# Designing a minibinder against a Ruminobacter protein

The target is the high frequency lysogenization protein from Ruminobacter.

Target sequence: MANDITAQTQAFAAICQASALIQELANCGTWDEDAAAILIKSLAVDSTDNLEELYPPQYLKKGYFSLVQCFGGNSGEQRYLQLAKYVILFIRLERKVTQSVTAAERLNRRLVDNTEQARARHLSVLDPGLIENLSNIYKSEISDTGLLKFNIYGRKSMLQQLHIQHKIRALILAAIKAVIHWRSAGGRRRSFIFRRARLVECANTRLKQI

Starting binder: MSDEKLLLVLFVPPDEEPNKVHEINVKVKNKEEEKALKELVADAAEKYDMDAMILQVKEPLEDEDGKQYLFLVDA

Computed backbone of the complex, before any changes:
């Protein structure tokens, strides 16, 4: 529970995966659909005592790999620096959202309701209409309230496309959920200052197992 | 020689719009200096309600301004 390094690393890998997919969309206009789907499915879960079921490790490879590259002393690639910058912003955004119990509960209810529509209507969780609904939830609950404003960097030709914007907003929501799970597993602000090596070591171990 | 490290401190100040992640490159000569830096950053983050992170880098990284493809996501 608290101080569970394996659970902390898994939730943190999910945050990293969201950031990596945002960069893939912003620069290439596409995303790894299997990696995206497990993050979007997680929006239906408020809390869990089984992160292995929530974030199946075989679909989290991109997240674990990005974690290792970003925090394992990789100094040469700007994409991993930008990934770390998104991660820190997502952690701050989560804190802004959860400062209000009422706002956090309303956001969660809308996320669960939208994601459950996929099952009820026999649609992929990546259905464009459902992703657009997630984008609208992000705008009304986060953008319009002014909680946190920040930039997404990438190619203008990709970022101007509405379906890319919708997917990016959906991934930010998934990142917020992953941060909540990370905190529930014992993740704290000081973890990034003092425990970086432990997270990398754990992530490397998990990568060898998958 | 082998104890010397280049660290990158990332931090997000409160109430800046748009929020940006700021960078400070710090060279530490040994593990004692690294520990002191970590404690300083942790204390500052708590005092000013900031989010902060420390990465190890091989060479100074500069924010690259050549990206003309800025898209503001209203967060």
């Amino acid at each position: 529970m608290a101080n569970d390094i394996t659970a902390q690393t898994q939730a943190f890998a999910a945050i990293c995966q969201a950031s990596a997919l945002i960069q893939e969309l912003a620069n290439c206009g596409t995303w790894d659909e299997d990696a995206a789907a497990i993050l979007i499915k997680s929006l239906a879960v408020d809390s869990t005592d089984n992160l292995e079921e929530l974030y199946p490790p075989q679909y989290l490879k991109k997240g674990y790999f990005s974690l290792v590259q970003c925090f394992g002393g990789n100094s040469g690639e700007q994409r991993y620096l930008q990934l770390a910058k998104y991660v820190i912003l997502f952690i701050r955004l989560e804190r802004k959202v959860t400062q209000s119990v009422t706002a956090a509960e309303r956001l969660n209810r809308r996320l669960v309701d939208n994601t459950e529509q996929a099952r009820a209507r026999h649609l992929s969780v990546l259905d464009p209409g459902l992703i657009e609904n997630l984008s609208n939830i992000y705008k009304s609950e986060i953008s319009d309230t002014g909680l946190l404003k920040f930039n997404i960097y990438g190619r203008k030709s990709m970022l101007q496309q509405l379906h890319i914007q919708h997917k990016i907003r959906a991934l930010i929501l998934a990142a917020i959920k992953a941060v909540i799970h990370w905190r529930s597993a014992g993740g704290r602000r000081r973890s990034f200052i003092f425990r970086r090596a432990r997270l990398v070591e754990c992530a490397n171990t998990r990568l060898k197992q998958i | 020689m082998s104890d010397e490290k280049l660290l990158l401190v990332l931090f997000v100040p409160p109430d800046e719009e748009p929020n940006k992640v700021h960078e400070i490159n710090v060279k530490v000569k040994n593990k004692e200096e690294e520990k002191a830096l970590k404690e300083l950053v942790a204390d500052a983050a708590e005092k000013y309600d900031m989010d902060a992170m420390i990465l190890q880098v091989k060479e100074p990284l500069e924010d690259e301004d050549g990206k003309q493809y800025l898209f503001l996501v209203d967060a």

Every structure and every effect on binding described here is predicted by computer, not measured.

1. Consider L10K. Relative to the starting design, our first baseline, predicted affinity falls. Leu10, on the binder's first strand, rests against Leu81 and Ala84 of a target helix. Lysine still reaches Ala84 but trades its packing against Leu81 for a hydrogen bond to that residue's backbone. A charged group is probably a poor match for this nonpolar patch, and Leu10 stays.

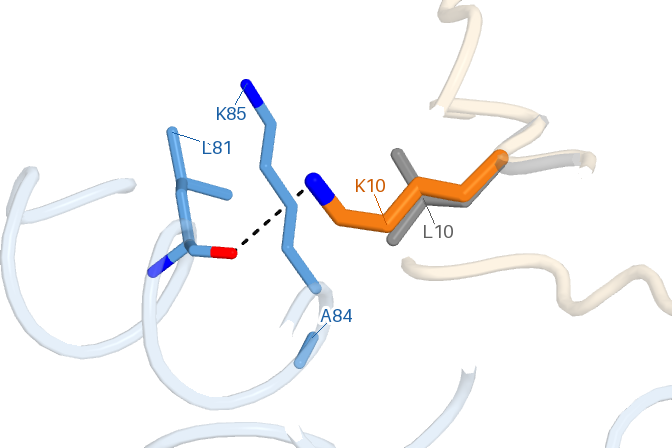
L10K beside target Leu81, Ala84 and Lys85, with the old side chain in gray, the new one in orange and target residues in blue. Each close-up shows one of several predicted models, with close polar atoms joined by dashes; the text counts only contacts that most of the models share.

2. M53F/K58Y is likely a setback. On the binder's third strand, Met53 nestles against target Phe71, Ile88 and Phe192, and phenylalanine adds Val87 and Ile91. In the following loop, Tyr58 settles against target Gly73. Elsewhere, binder Val12, Glu17 and Leu61 lose some packing, so the added bulk may shift the fit. Neither mutation is kept.

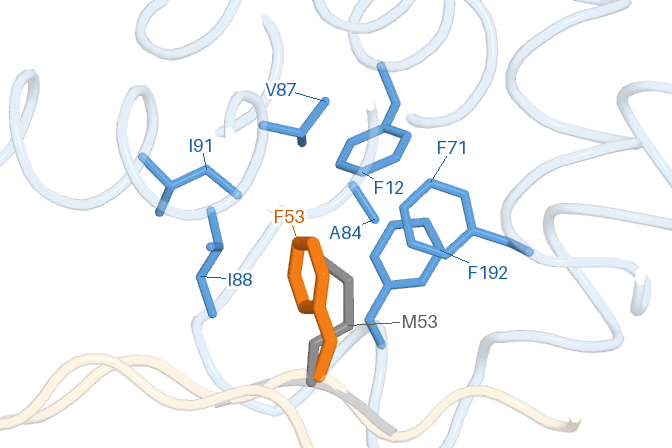
M53F among target Phe71, Val87, Ile88, Ile91 and Phe192.

3. The summary for Y69W/F71Y is a predicted neutral change. Both original residues sit on the binder's fourth strand and only graze the target. Trp69 now leans on target Tyr153, and Tyr71 on Asn151. Closer contact with this target strand brings no clear benefit, so the baseline stands.

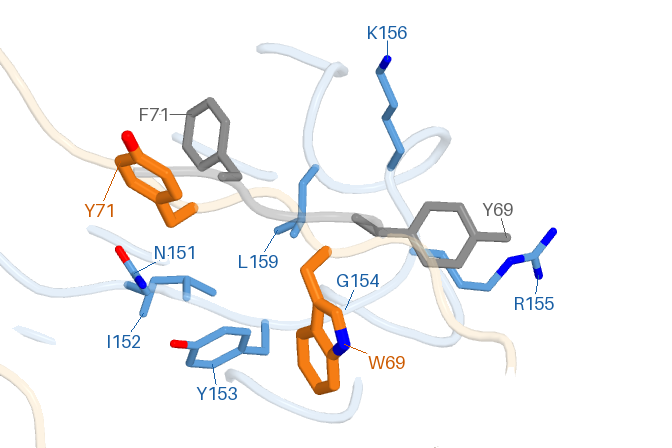
Y69W/F71Y along target Asn151, Ile152, Tyr153 and Gly154.

4. The thing to know about L10V/F71Y is that it weakens the modelled interaction. Binder Tyr71 meets target Asn151 and Tyr153, but the shorter Val10 gives up leucine's snug contact with Leu81 and Ala84. The salt bridge from binder Asp63 to target Lys85 also disappears. Since F71Y is tolerated in variant 3, shortening Leu10 is the likelier cause. The pair is dropped.

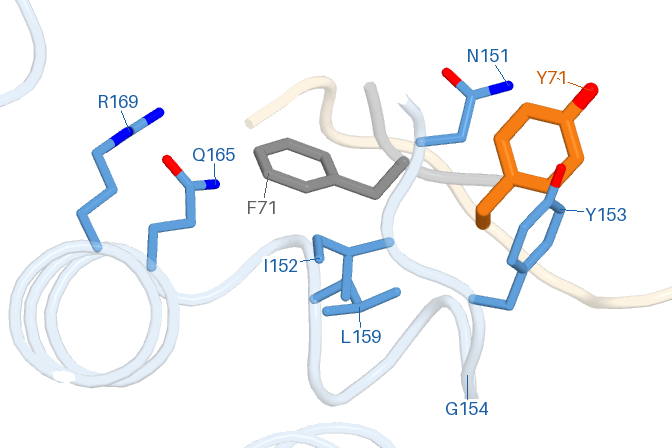
F71Y near target Asn151, Tyr153 and Gln165.

5. Consider D74H. Predicted affinity is about level with the baseline. In the binder's tail, Asp74 lies against target Ser143 and hydrogen bonds to it through the backbone. Histidine preserves both contacts and also touches target Lys149. The negative charge here seems dispensable, but the ring offers no advantage and is not adopted.

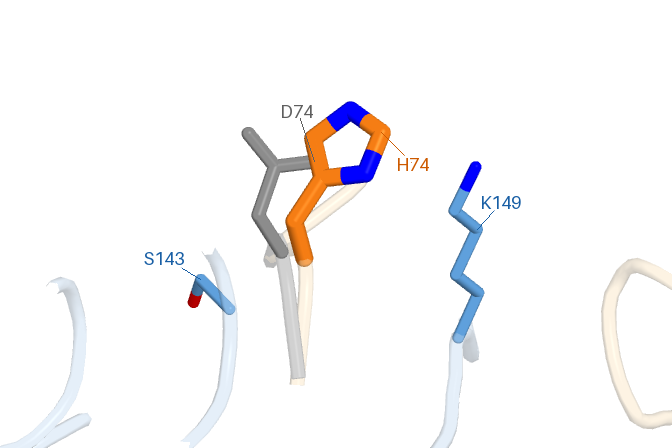
D74H next to target Ser143 and Lys149.

6. D74G is likely an improvement. Glycine lets go of target Ser143 and makes only faint contact of its own. Meanwhile, binder Phe71 gains packing against target Ile152 and Ile168, and binder Glu34 forms a salt bridge with Arg196. A flexible residue with no side chain may let the neighboring fourth strand settle more comfortably. This variant becomes the baseline.

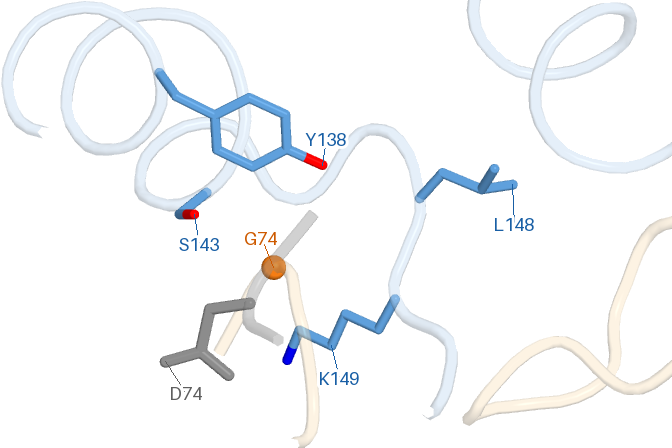
D74G with target Tyr138, Ser143, Leu148 and Lys149.

7. For E23Q/L61V, the summary is a predicted improvement. On the binder's second strand, Gln23 replaces a salt bridge to target Lys85 with a hydrogen bond. In a binder loop, Val61 draws back from target Gly76 and Leu81. The backbone of binder Ile54 gains a hydrogen bond to target Arg196, while Glu34 loses its bridge there. These contacts do not readily explain the gain, but both mutations carry forward.

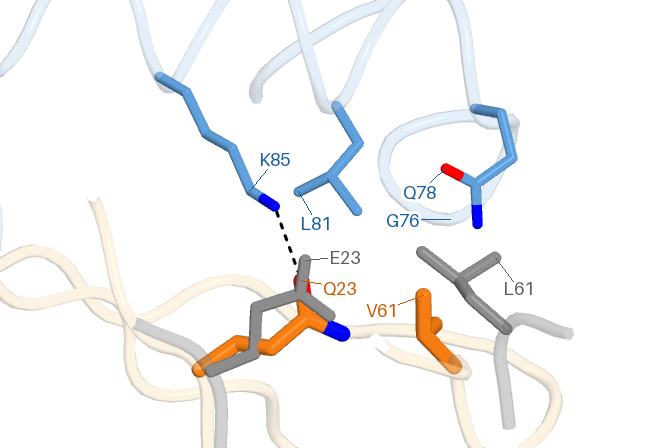
E23Q/L61V with target Gly76, Gln78, Leu81 and Lys85.

8. The thing to know about F71P is that it leaves predicted binding about where it was. In this baseline, binder Phe71 pairs its backbone with target Ile152 and contacts Ile152, Leu159 and Gln165. Proline, which has no amide hydrogen to donate, loses all of this and merely brushes Asn151. The contacts do not explain why that costs so little. Phe71 stays.

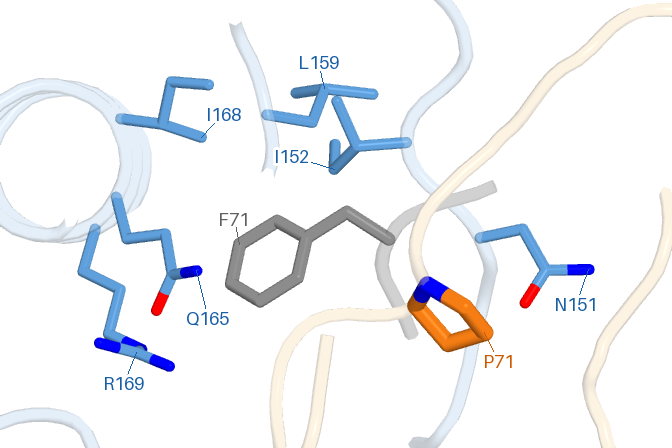
F71P facing target Asn151, Ile152, Leu159 and Gln165.

9. Consider A52K/L72K. Predicted affinity drops sharply from the baseline. On the binder's fourth strand, Lys72 loses leucine's packing against target Lys149 and Phe150. On the third, Lys52 makes little contact, like the alanine before it. Binder Glu39 also loses its salt bridge to target Arg190. Extra positive charge plausibly suits this lysine- and arginine-rich surface badly, though the two effects cannot be separated. Both mutations are discarded.

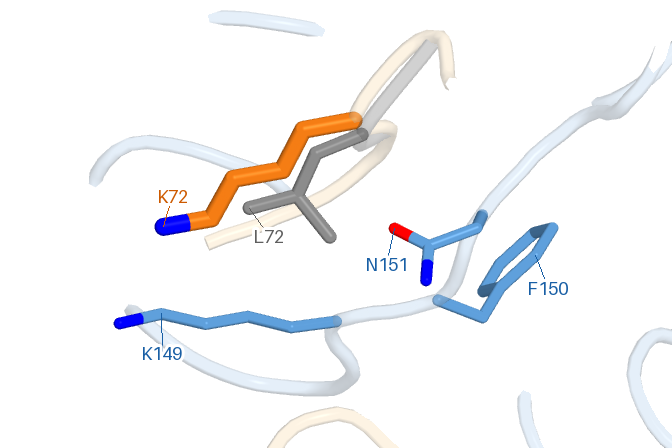
L72K beside target Lys149, Phe150 and Asn151.

10. D43E/E64L is likely a wash. Asp43, on the binder's helix, only skims target Arg190, and glutamate finds no lasting partner. In a binder loop, Leu64 rests on target Gln78 just as Glu64 does. With so little changing at the interface, a flat result makes sense, and the baseline holds.

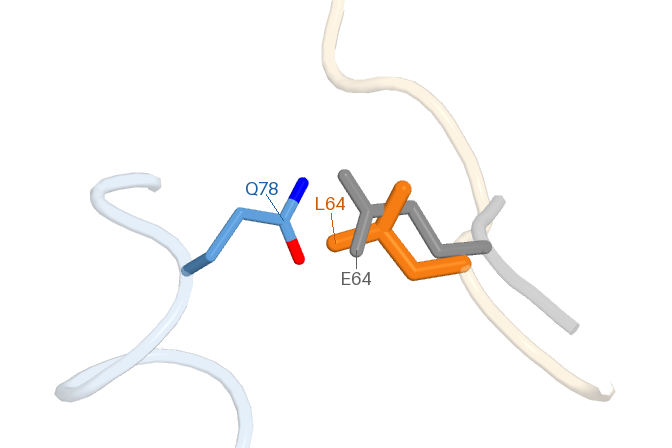
E64L next to target Gln78.

11. The summary for D51E/L70P is a large predicted improvement. On the binder's third strand, the longer Glu51 keeps a salt bridge to target Arg95, moves another from Arg92 to Arg189, and reaches Ile91. Binder Asp49 picks up the bridge to Arg92, and Asp65 engages target Gln82 and Lys85. Pro70 touches the same target residues as leucine, Asn151 and Tyr153, but its ring may hold the fourth strand in a useful shape. Either mutation could be responsible, and both enter the baseline.

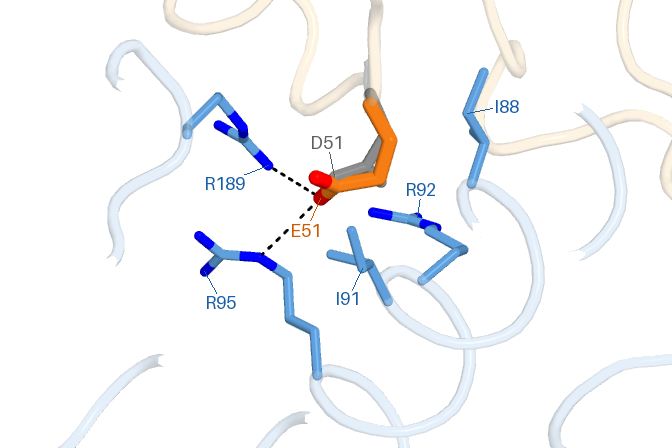
D51E among target Ile91, Arg92, Arg95 and Arg189.

12. The thing to know about E39D/V73I is that it hardly alters the predicted strength of the interaction. On the binder's helix, the shorter Asp39 loses the salt bridge to target Arg190 and most contact with Phe194. On the fourth strand, Ile73 keeps valine's backbone pairing with target Phe150 and its packing against Phe150 and Ile172, exchanging Ile152 for Tyr138. The effects may be small or may cancel. Neither mutation is retained.

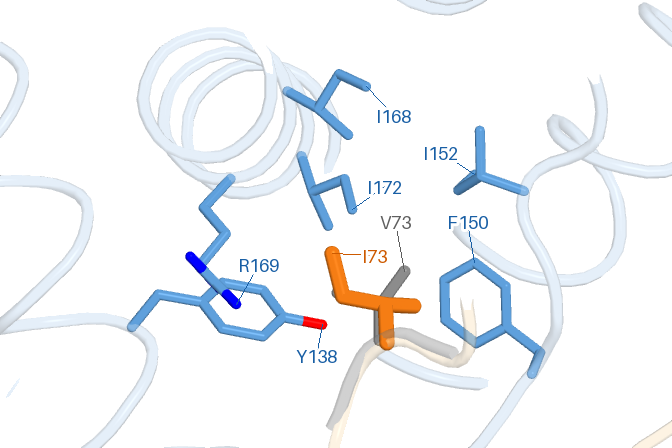
V73I with target Tyr138, Phe150, Ile152 and Ile172.

13. Consider N19A/E51D. Computed affinity neither rises nor falls appreciably. In a binder loop, Ala19 preserves asparagine's contact with target Leu148 and its backbone hydrogen bond to Lys149. Binder Asp51 forms salt bridges with target Arg92, Arg95 and Arg189. Either acid seems to serve, which hints that Pro70 matters in variant 11, although N19A clouds the comparison. The baseline is unchanged.

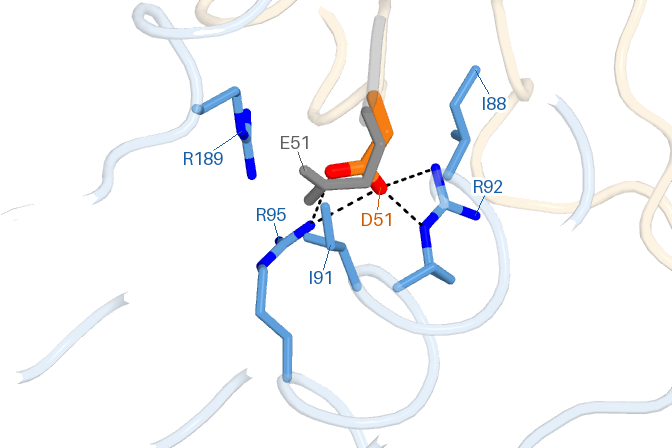
E51D near target Arg92, Arg95 and Arg189.

14. Q56M/Q68S is likely to make little difference. Position 56, on the binder's third strand, remains at the fringe of target Ser75 and Arg196. In a binder loop, Ser68 loses glutamine's hydrogen bonds to target Asn27 and Gln82 but still lies against Tyr153 and Gly154. Those bonds may be worth little because water can replace them. The baseline keeps both glutamines.

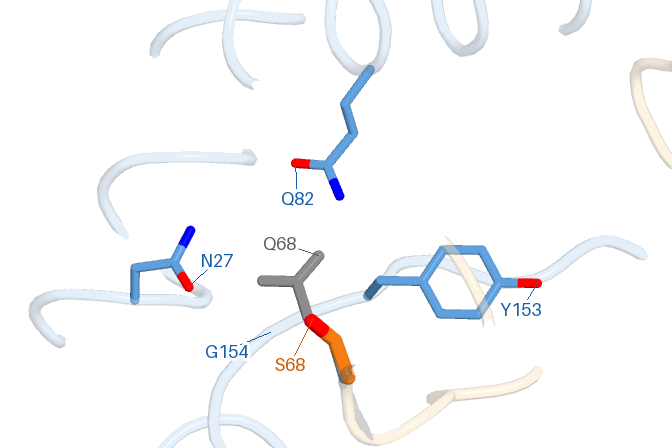
Q68S with target Asn27, Gln82, Tyr153 and Gly154.

15. For K38L/E64N, the summary is a large predicted setback. On the binder's helix, Leu38 touches target Ile193 and Phe194 as lysine does. Binder Asn64 stays against target Gln78 and adds a hydrogen bond through its backbone. These local contacts do not explain the drop. Lost packing at binder Leu8, Val12 and Glu17 suggests a wider shift, which cannot be pinned on either mutation. Both are set aside.

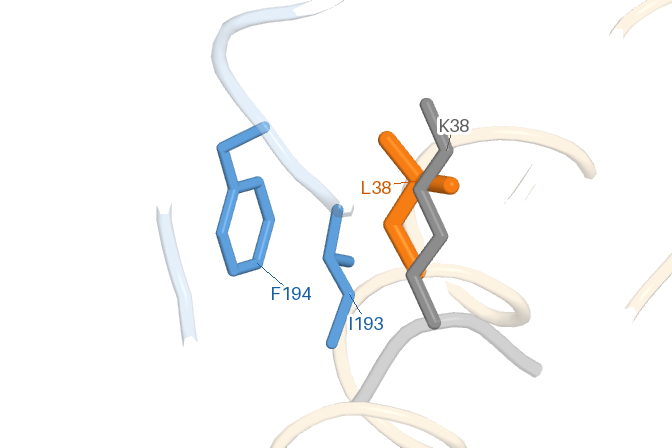
K38L beside target Ile193 and Phe194.

16. The thing to know about F71Q/G74L is that it weakens predicted binding. Binder Gln71 keeps the backbone pairing with target Ile152 but leaves Leu159, Gln165 and Ile168 for Gly154 and Lys156. Binder Leu74 gains contact with target Tyr138, Phe150 and Arg169, while Glu17 loses its salt bridge to Lys149. Because removing the ring is tolerated in variant 8, losing glycine may be the costlier change, though this pair does not isolate it. The baseline stays.

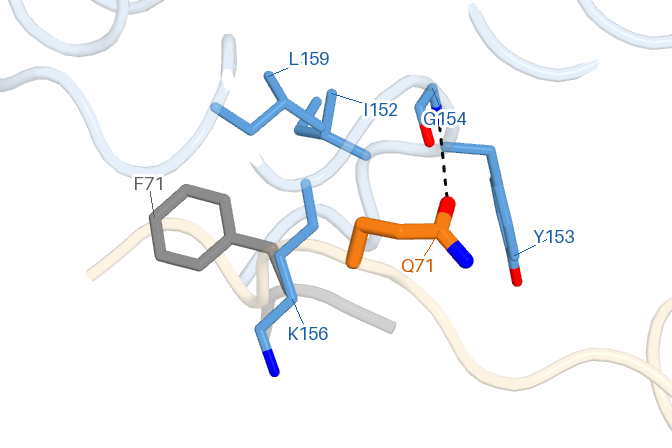
F71Q near target Ile152, Gly154, Lys156 and Leu159, with the old binder overlaid on the new pose.

The best design overall is variant 11, which carries E23Q/D51E/L61V/L70P/D74G. It is predicted to bind far better than the start, and its interface is modelled with confidence.

Final binder: MSDEKLLLVLFVPPDEEPNKVHQINVKVKNKEEEKALKELVADAAEKYDMEAMILQVKEPVEDEDGKQYPFLVGA

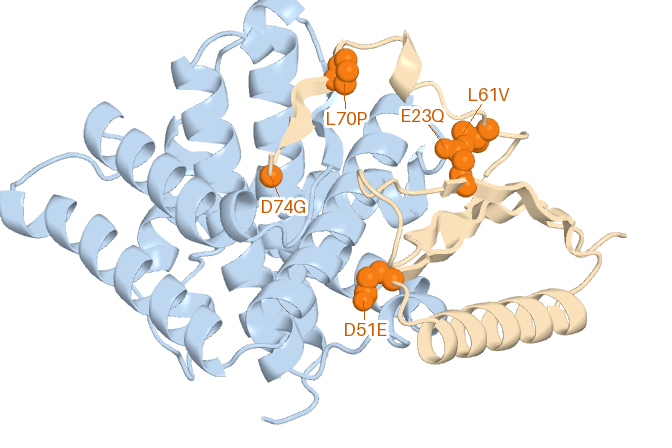
The final complex, with the target in pale blue, the binder in pale orange and side chains that differ from the start as orange spheres.

So what does this target want? The predictions favor nonpolar side chains against its helices. Binder Leu10, Val12, Val21 and Met53 cover a patch that includes target Phe71, Leu81, Ile88 and Leu89. Leucine is the preferred residue among those tried at position 10, and the variant with a bulkier ring at 53 fares worse. On the binder's helix, Lys38, Val41 and Ala42 cover target Ile193 and Phe194.

Around these patches, the favored design answers positive charge with acids. Binder Glu46, Asp49 and either glutamate or aspartate at 51 face the cluster of target Arg92, Arg95 and Arg189. Binder Asp63 and Asp65 pair with target Lys85, where neutral Gln23 also serves.

Along target residues 150 to 154, the predictions favor backbone pairing through binder Tyr69, Phe71 and Val73, although position 71 tolerates some change. That strand does best in the design with proline at 70, leucine at 72 and glycine at 74, and it accepts valine or isoleucine at 73.

The predictions argue against lysine at binder position 10, lysines at 52 and 72 together, and the pairs L10V/F71Y, M53F/K58Y, K38L/E64N and F71Q/G74L. They also caution against adding bulk just to add contacts, since the favored residue at position 74 has no side chain at all.